Redesigning a nanobody against the zebrafish PLEKHJ1 PH domain

The target is the PH domain of pleckstrin homology domain-containing family J member 1 (PLEKHJ1) from zebrafish, *Danio rerio*. Residues are numbered sequentially along each chain as shown.

Target sequence: PTQRAAELGMRGPKKGDVVKKRFVKLIVNFLFYFRTDEDEPIGALLLEQCRVEREDLQVFSIVFLDEAERKYLFECDSQEQCAEWIDAIIKASY

Starting nanobody, the first template: QVQLVESGGGLVRTGGSLRLSCAASGSLSDFYSVKWYRQAPGLQREWIATITYGGTTYYASSVEGRFTGSRENEETVYLYLNNLEPEDTAVYYCEVKDLYSSQRYWGQGTQVTVSS

Backbone model:
Amino acid sequence: PTQRAAELGMRGPKKGDVVKKRFVKLIVNFLFYFRTDEDEPIGALLLEQCRVEREDLQVFSIVFLDEAERKYLFECDSQEQCAEWIDAIIKASY
Amino acid sequence: QVQLVESGGGLVRTGGSLRLSCAASGSLSDFYSVKWYRQAPGLQREWIATITYGGTTYYASSVEGRFTGSRENEETVYLYLNNLEPEDTAVYYCEVKDLYSSQRYWGQGTQVTVSS
């Protein structure tokens, strides 16, 4: 079952990517992201070999420790939500 | 190579208002946040406001209800100072954090002086 889900601002790792609203679901150790109001995911992040950091009061990052060191950024609606997402992702990435 | 310039400070009487601005020159990513700090003579620098990328604002209790931050565009953030009191006298600084690169930048500050 879904451990956590919310609409978050999300920025991908490519030069030129911009922040977009995505519906984000944490399921086991995957983070799925969707266009708003769509059932088919845009993609998924396998939460292995990654580092989660708080970048700002309402922003966290996930950096994958591969050759590219891909960095995704997520903006939450509150400081509390940001902390909850960080904690959940850290636990899921064990 | 990002340089920040705060402006809009000045001398104002108690109860007056000012608009401070924080403007960046150089390359920032599209994803950054801004914090405002102030430093009165002989005191430590005090956080007073945060304006997130999405425009959400947070304030220190000493200024909440009186100061309002907003993002004008990708290059400029404002801090509106209302109902100023002598205790608000300080140099005001903005800090920008480019959330993609994790780099932090500071400006040189703008002086606000509130007379009784």

Every structure and outcome below was computed, not measured: the effect of each sequence change was inferred from how favorably a structure prediction model rated the interface.

1. As for K35Y/L99Y, the binder was predicted to end up binding much better. Position 35 is in CDR1, where the binder's Lys35 had made no steady contact with the target. Tyr35 gained a hydrogen bond to the target's Asp56. In CDR3, Leu99 had packed on Glu55, Asp56 and Val59. Tyr99 kept those neighbors, added Leu73, and formed hydrogen bonds to Asp56 through its side chain and to Lys71 through its backbone. Elsewhere, the binder's Asp30 and Phe31 gained contacts, while Ser33 lost a hydrogen bond to Asp56 and Lys97 lost its salt bridge with Glu55. A likely reason for the net gain is that tyrosine offers both a ring for packing and a hydroxyl for hydrogen bonding, though the pair can't be separated. The double mutant became the template.

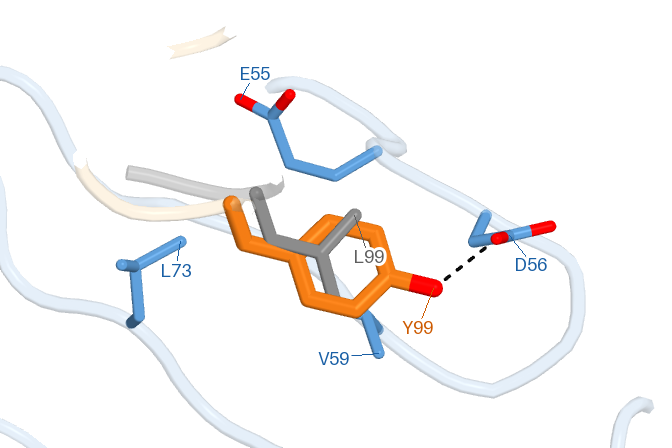
Close-up of L99Y, with the old side chain in gray, the new one in orange and the target's Glu55, Asp56, Val59 and Leu73 in blue. Here and below, any dashes link polar atoms that lie close in one sampled model; the text goes by what most predictions agree on, which may be fewer bonds.

2. The F31Y/T52V mutant was likely a much looser binder than the template. In CDR1, Phe31 had packed against the target's Arg11, Val19, Val59, Leu73 and Glu75. In CDR2, Thr52 had made only marginal contact with Gln58 and Glu75. The model gave no trustworthy placement for the mutant, so the new contacts can't be read. Tyrosine's added hydroxyl may have suited Phe31's largely nonpolar surroundings poorly, but T52V could have contributed too. The template stayed as it was.

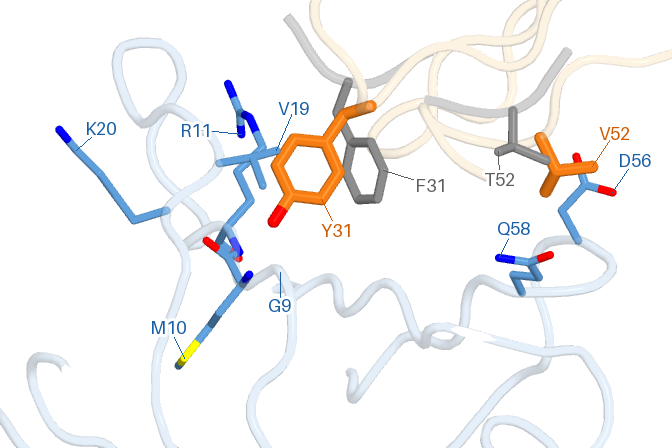
F31Y and T52V laid onto the template's pose, near the target's Arg11, Val19, Asp56 and Gln58.

3. The predicted outcome of Y35K/G54R/Y99L for engagement of the target was a large loss. Two of these substitutions restored the starting residues at positions 35 and 99, putting at risk the hydrogen bonds that both tyrosines made to Asp56 and Tyr99's packing on Leu73. The third placed a long, charged side chain at CDR2 position 54, where the glycine's backbone had hydrogen-bonded to the target's Glu75. The binding pose was not predicted reliably. Giving up both tyrosines probably accounts for much of the loss; what G54R added is unclear. The template was kept.

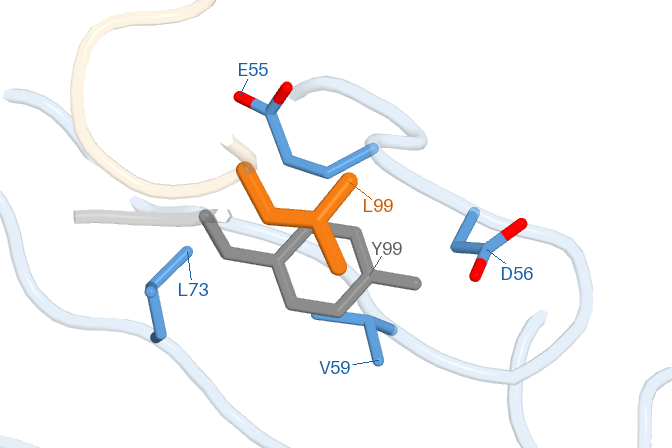
Close-up of Y99L beside the target's Glu55, Asp56, Val59 and Leu73.

4. Variant Y35P/Y100H, judged against the target, showed a large predicted loss in affinity. Tyr35 had supplied the hydrogen bond to Asp56. Tyr100, in CDR3, had packed on the target's Arg11, Lys14 and Lys15, and its side chain had hydrogen-bonded to the backbone of Lys15. No dependable pose came out for the replacements. One plausible factor is that proline's side chain has no group able to hydrogen-bond with Asp56. The separate effect of Y100H remains unknown, and the template did not change.

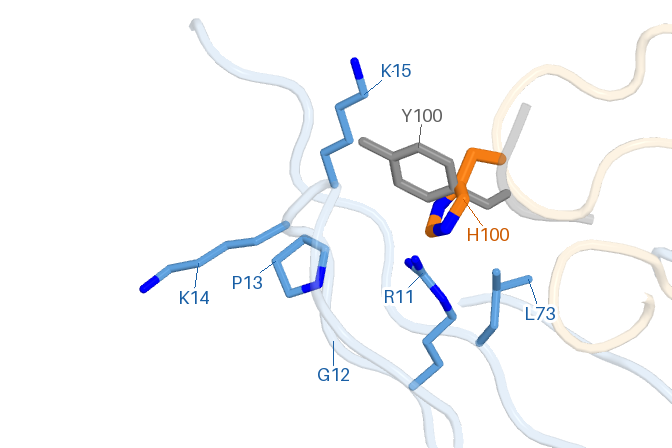
Y100H laid onto the template's pose, near the target's Arg11, Lys14, Lys15 and Leu73.

5. Relative to the template, D30Q/S33N was predicted to make the interaction with the target much weaker. Both positions lie in CDR1. Asp30 had formed a salt bridge with the target's Arg11, packed on Val18 and Val19, and hydrogen-bonded to the backbone of Val19. Ser33 had only brushed against Asp56. The mutant's own contacts were too uncertain to interpret. Glutamine is polar but uncharged, so it could not have kept the salt bridge, which may explain part of the drop. The template carried on unaltered.

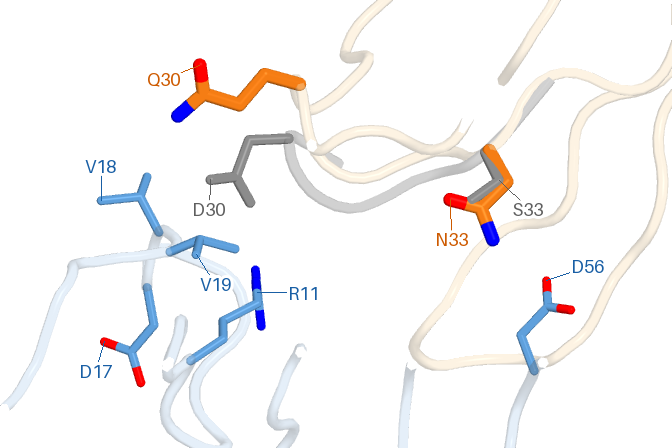
D30Q and S33N laid onto the template's pose, near the target's Arg11, Val18, Val19 and Asp56.

6. As for S29H/G54H, the binder was expected to end up binding much worse. Ser29, in CDR1, had hardly met the target, coming only near Arg11. Gly54, in CDR2, had contributed a backbone hydrogen bond to Glu75. Both substitutions introduced a larger, ring-bearing side chain, but the model could not place them with confidence. The earlier contacts alone do not explain so large a fall, since histidine also has a backbone that could in principle make the Glu75 bond. The mutant was set aside.

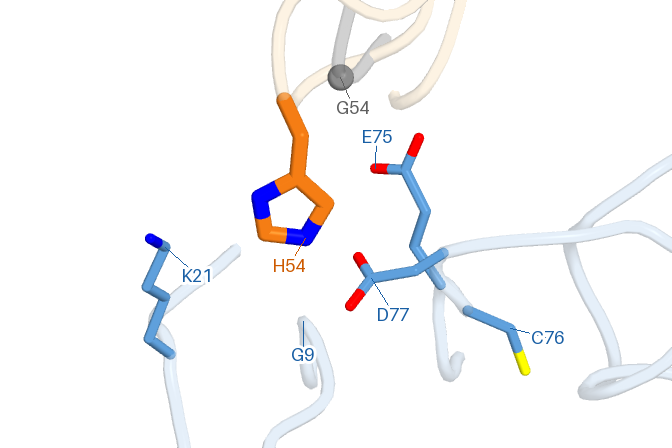
Close-up of G54H beside the target's Gly9, Lys21, Glu75 and Asp77.

7. S33T/T52D likely gave a far looser binder than the template, according to the prediction. Ser33 had sat at the edge of contact with Asp56, and Thr52 had done much the same beside Gln58 and Glu75. S33T was a modest increase in size; T52D introduced a negative charge. No firm pose emerged to show where the new side chains went. The aspartate may have been repelled by the target's nearby Glu75, although S33T was changed at the same time. The template remained in place.

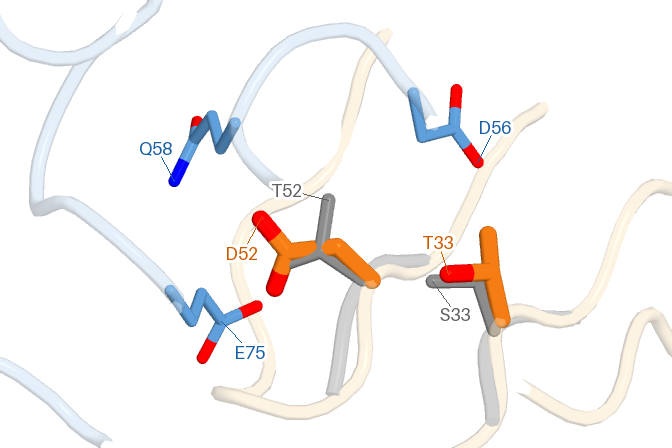
T52D and S33T laid onto the template's pose, near the target's Asp56, Gln58 and Glu75.

8. For engagement of the target, the predicted outcome of Y53N/Y58S/K97Q was a large loss. In CDR2, Tyr53 had packed on Val19 and Glu75, while Tyr58 had packed on Leu57 and Gln79 and hydrogen-bonded to Gln58. In CDR3, Lys97's side chain had hydrogen-bonded to the backbone of Glu55. The mutant's placement was unreliable, so surviving contacts could not be identified. Replacing two broad aromatic rings with small polar side chains probably cost packing surface, but the three effects cannot be told apart. The template was retained.

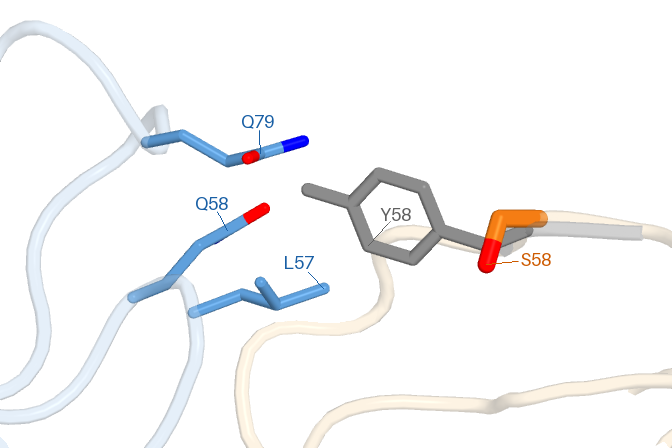
Y58S laid onto the template's pose, near the target's Leu57, Gln58 and Gln79.

9. Variant Y53S/K97G/Y100F, assessed against the target, was predicted to suffer a large loss in affinity. Tyr53 had packed on Val19 and Glu75, Lys97 had reached the backbone of Glu55 with a side-chain hydrogen bond, and Tyr100 had packed on Arg11, Lys14 and Lys15 while hydrogen-bonding to Lys15's backbone. The new arrangement could not be resolved. Glycine has no side chain with which to replace the Lys97 hydrogen bond, a likely part of the problem. How much Y53S or Y100F mattered is open. The previous template stood.

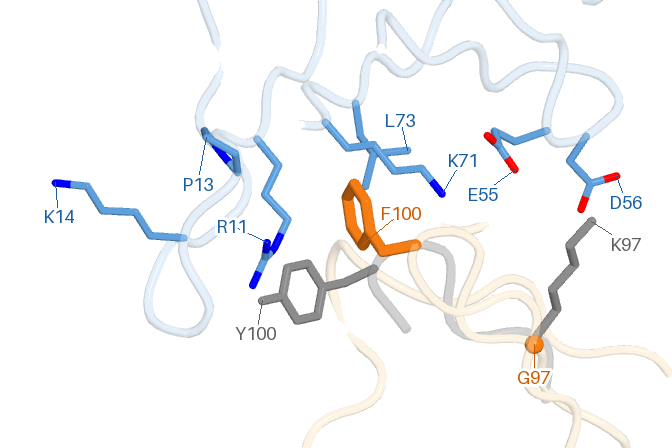
Y100F and K97G laid onto the template's pose, near the target's Arg11, Lys14, Glu55 and Leu73.

10. Relative to the template, Y35K/G54Y/Y99F was predicted to make the interaction much weaker. Tyr35 had hydrogen-bonded to Asp56, and Gly54's backbone to Glu75. Tyr99 had packed on Glu55, Asp56, Val59 and Leu73, with hydrogen bonds to Asp56 and Lys71. The model offered no clear picture of the replacement contacts. Phenylalanine keeps tyrosine's ring but lacks its hydroxyl, so the side-chain hydrogen bond from position 99 to Asp56 was probably lost. The other two substitutions prevent a firm assignment. Nothing was carried forward.

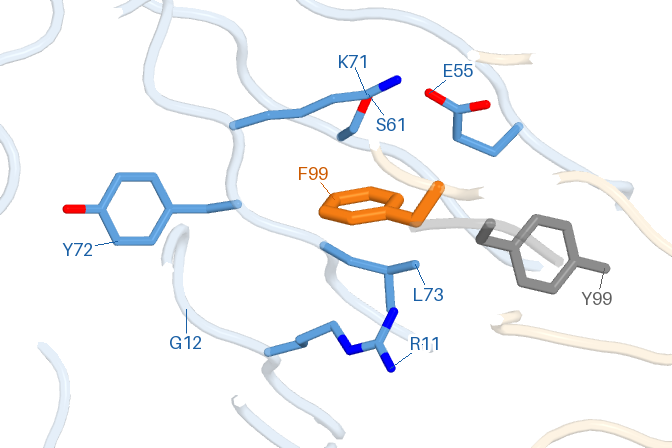
Close-up of Y99F beside the target's Arg11, Glu55, Lys71 and Leu73.

11. As for F31G/Y99L, the binder was predicted to end up binding much worse. Phe31 had covered Arg11, Val19, Val59, Leu73 and Glu75 from CDR1. Tyr99 had packed on Glu55, Asp56, Val59 and Leu73 from CDR3, alongside its hydrogen bonds to Asp56 and Lys71. The resulting pose was not dependable. The likely cause is the removal of two aromatic rings that shared Val59 and Leu73 as neighbors, but neither substitution was isolated. The next mutant again started from the K35Y/L99Y template.

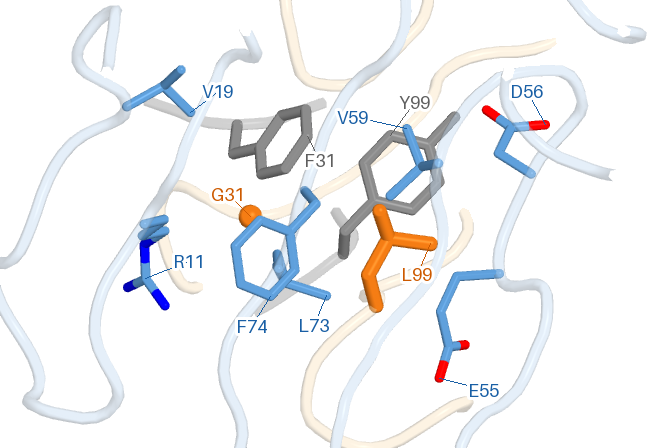
Close-up of Y99L and F31G beside the target's Arg11, Val19, Val59 and Leu73.

12. The Y53V/T56H/K97Y mutant was likely much looser than the template by the model's reckoning. Tyr53 had packed on Val19 and Glu75, Thr56 on Gln58, and Lys97's side chain had hydrogen-bonded to the backbone of Glu55. The prediction did not settle on a credible set of new contacts. K97Y removed a positive charge close to the acidic Glu55, which may have hurt, but Y53V and T56H could each have played a part. The template was left alone.

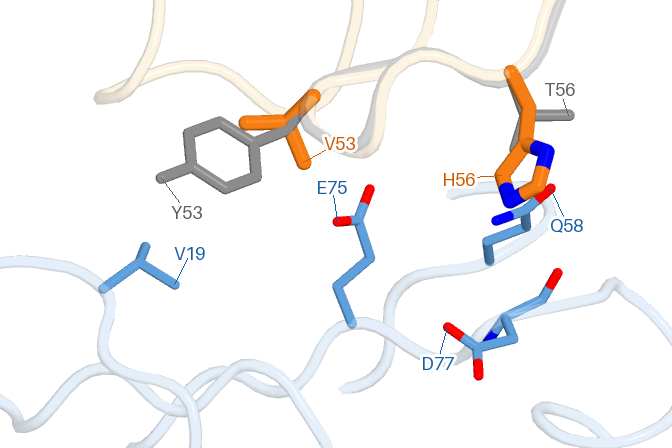
Y53V and T56H laid onto the template's pose, near the target's Val19, Gln58, Glu75 and Asp77.

13. The predicted outcome of T52S/Y100R for engagement of the target was a large loss. Thr52 had contributed little more than a light touch on Gln58 and Glu75, and serine was a small change. Tyr100 had packed on Arg11, Lys14 and Lys15, with a side-chain hydrogen bond to Lys15's backbone. No secure pose was available for the mutant. Arginine brought another positive charge to a strongly basic patch, so repulsion is a reasonable suspect, though T52S came with it. The template held.

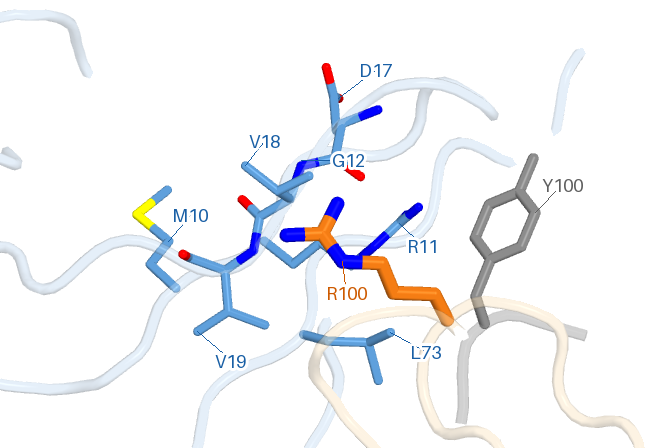
Y100R laid onto the template's pose, near the target's Arg11, Val18, Val19 and Leu73.

14. Variant S29P/G54M/Y100W, evaluated against the target, showed a clear predicted gain in affinity. Pro29 made no steady contact, much as Ser29 had made little. Met54 kept the backbone hydrogen bond to Glu75 and added packing on Gly9, Lys21 and Glu75. Trp100 lost Tyr100's hydrogen bond to Lys15 but packed on Arg11, Lys15 and Leu73. Thr52 and Thr56 gained hydrogen bonds to Glu75 and Gln58. Asp30 lost its contacts with Val18 and Val19 but retained its salt bridge with Arg11. The larger nonpolar surfaces at 54 and 100 probably helped, although credit cannot be divided among the three substitutions. This mutant became the new template.

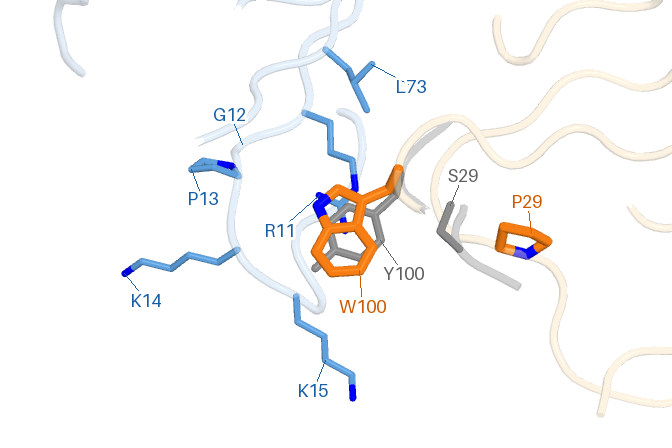
Close-up of Y100W and S29P beside the target's Arg11, Pro13, Lys15 and Leu73.

15. Relative to the new template, D30F/Y58D/W100F was predicted to make the interaction much weaker. Phe30 packed on Gly16 and Val18 but gave up Asp30's salt bridge with Arg11. Tyr58 had packed on Leu57, Gln58 and Gln79 and hydrogen-bonded to Gln58; Asp58 only grazed Leu57 and Gln79. Phe100 still packed on Arg11 and Leu73, exchanging Lys15 for Pro13. Thr56 also lost its hydrogen bond to Gln58. Aspartate's lack of an aromatic ring probably explains the thin contact at 58, but not necessarily the whole loss. The template was unchanged.

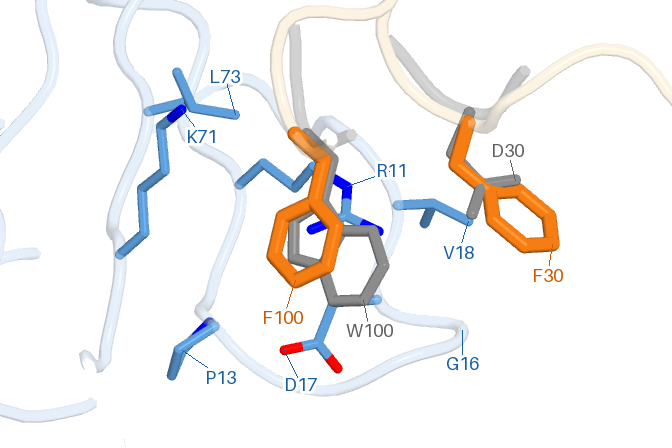
Close-up of W100F and D30F beside the target's Arg11, Pro13, Val18 and Leu73.

16. As for D30P/Y58E, the binder was expected to end up binding much worse. Pro30 made no steady contact in place of Asp30's salt bridge with Arg11. Glu58 packed on Ser78 and Gln79 and hydrogen-bonded to the backbone of Gln79, but Tyr58's contacts with Leu57 and Gln58 were gone. The whole pose shifted, and Phe31 lost its packing on Arg11, Val59 and Glu75. Uncharged proline cannot replace the salt bridge, which may have loosened this side of the interface; Y58E may also have contributed. The template again went forward unchanged.

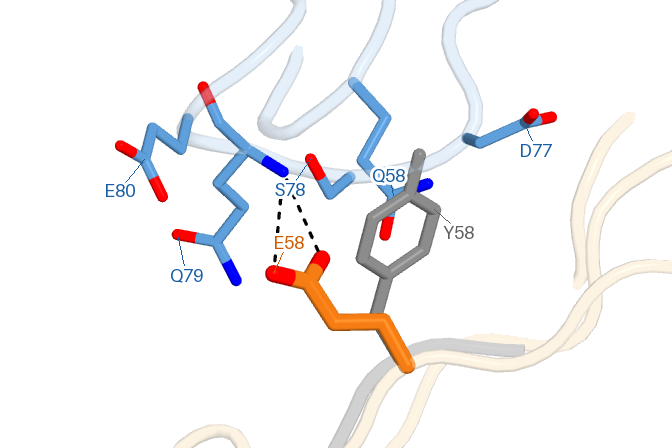
Close-up of Y58E, with the old binder laid onto the new pose, near the target's Gln58, Ser78 and Gln79.

The best design overall was therefore the mutant from paragraph 14, which carries S29P, K35Y, G54M, L99Y and Y100W. It was predicted to bind far better than the starting nanobody.

Final design: QVQLVESGGGLVRTGGSLRLSCAASGSLPDFYSVYWYRQAPGLQREWIATITYMGTTYYASSVEGRFTGSRENEETVYLYLNNLEPEDTAVYYCEVKDYWSSQRYWGQGTQVTVSS

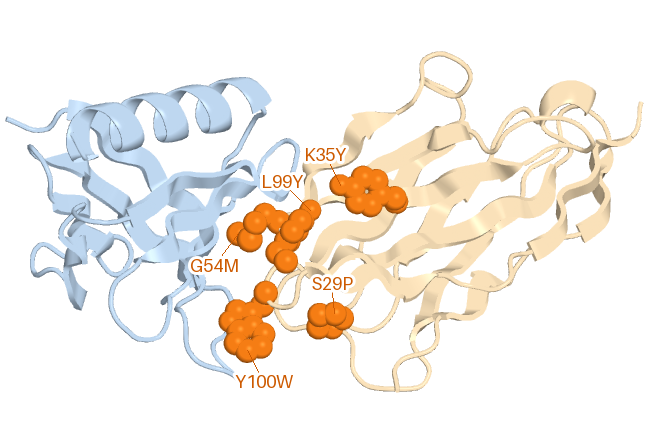
The whole final complex, with the target in pale blue, the binder in pale orange and the side chains that differ from the start as orange spheres.

What does this target want from a binder? The predictions favor aromatic side chains across the center of the interface. Phe31 covers Val19, Val59 and Leu73, and both replacements tried there, tyrosine and glycine, came in losing combinations. Tyr35 and Tyr99 pair with Asp56, so a side chain that can both pack and hydrogen-bond looks valuable at 99; leucine and phenylalanine there accompanied losses. At 100, a large aromatic seems to suit the surface around Arg11, Lys15 and Leu73. Tryptophan came with the gain, while histidine, arginine and phenylalanine came with losses.

Charge matters at the edges. An acid at 30 can engage Arg11, and no mutant that replaced it did well. Lys97 fits beside Glu55, and glutamine, glycine and tyrosine all fared poorly there. In CDR2, tyrosines at 53 and 58 look worth keeping, as does Thr56. Thr52 is best left alone too, particularly from an acid near Glu75. Position 54 accepted methionine, but arginine, histidine and tyrosine appeared only in losing mutants, so size alone is not the rule.

The things to avoid, then, are added positive charge near Arg11 and the lysines, lost aromatic surface, and a neutral residue at 30. These lessons remain tentative, because every mutant combined at least two substitutions and none was tested alone.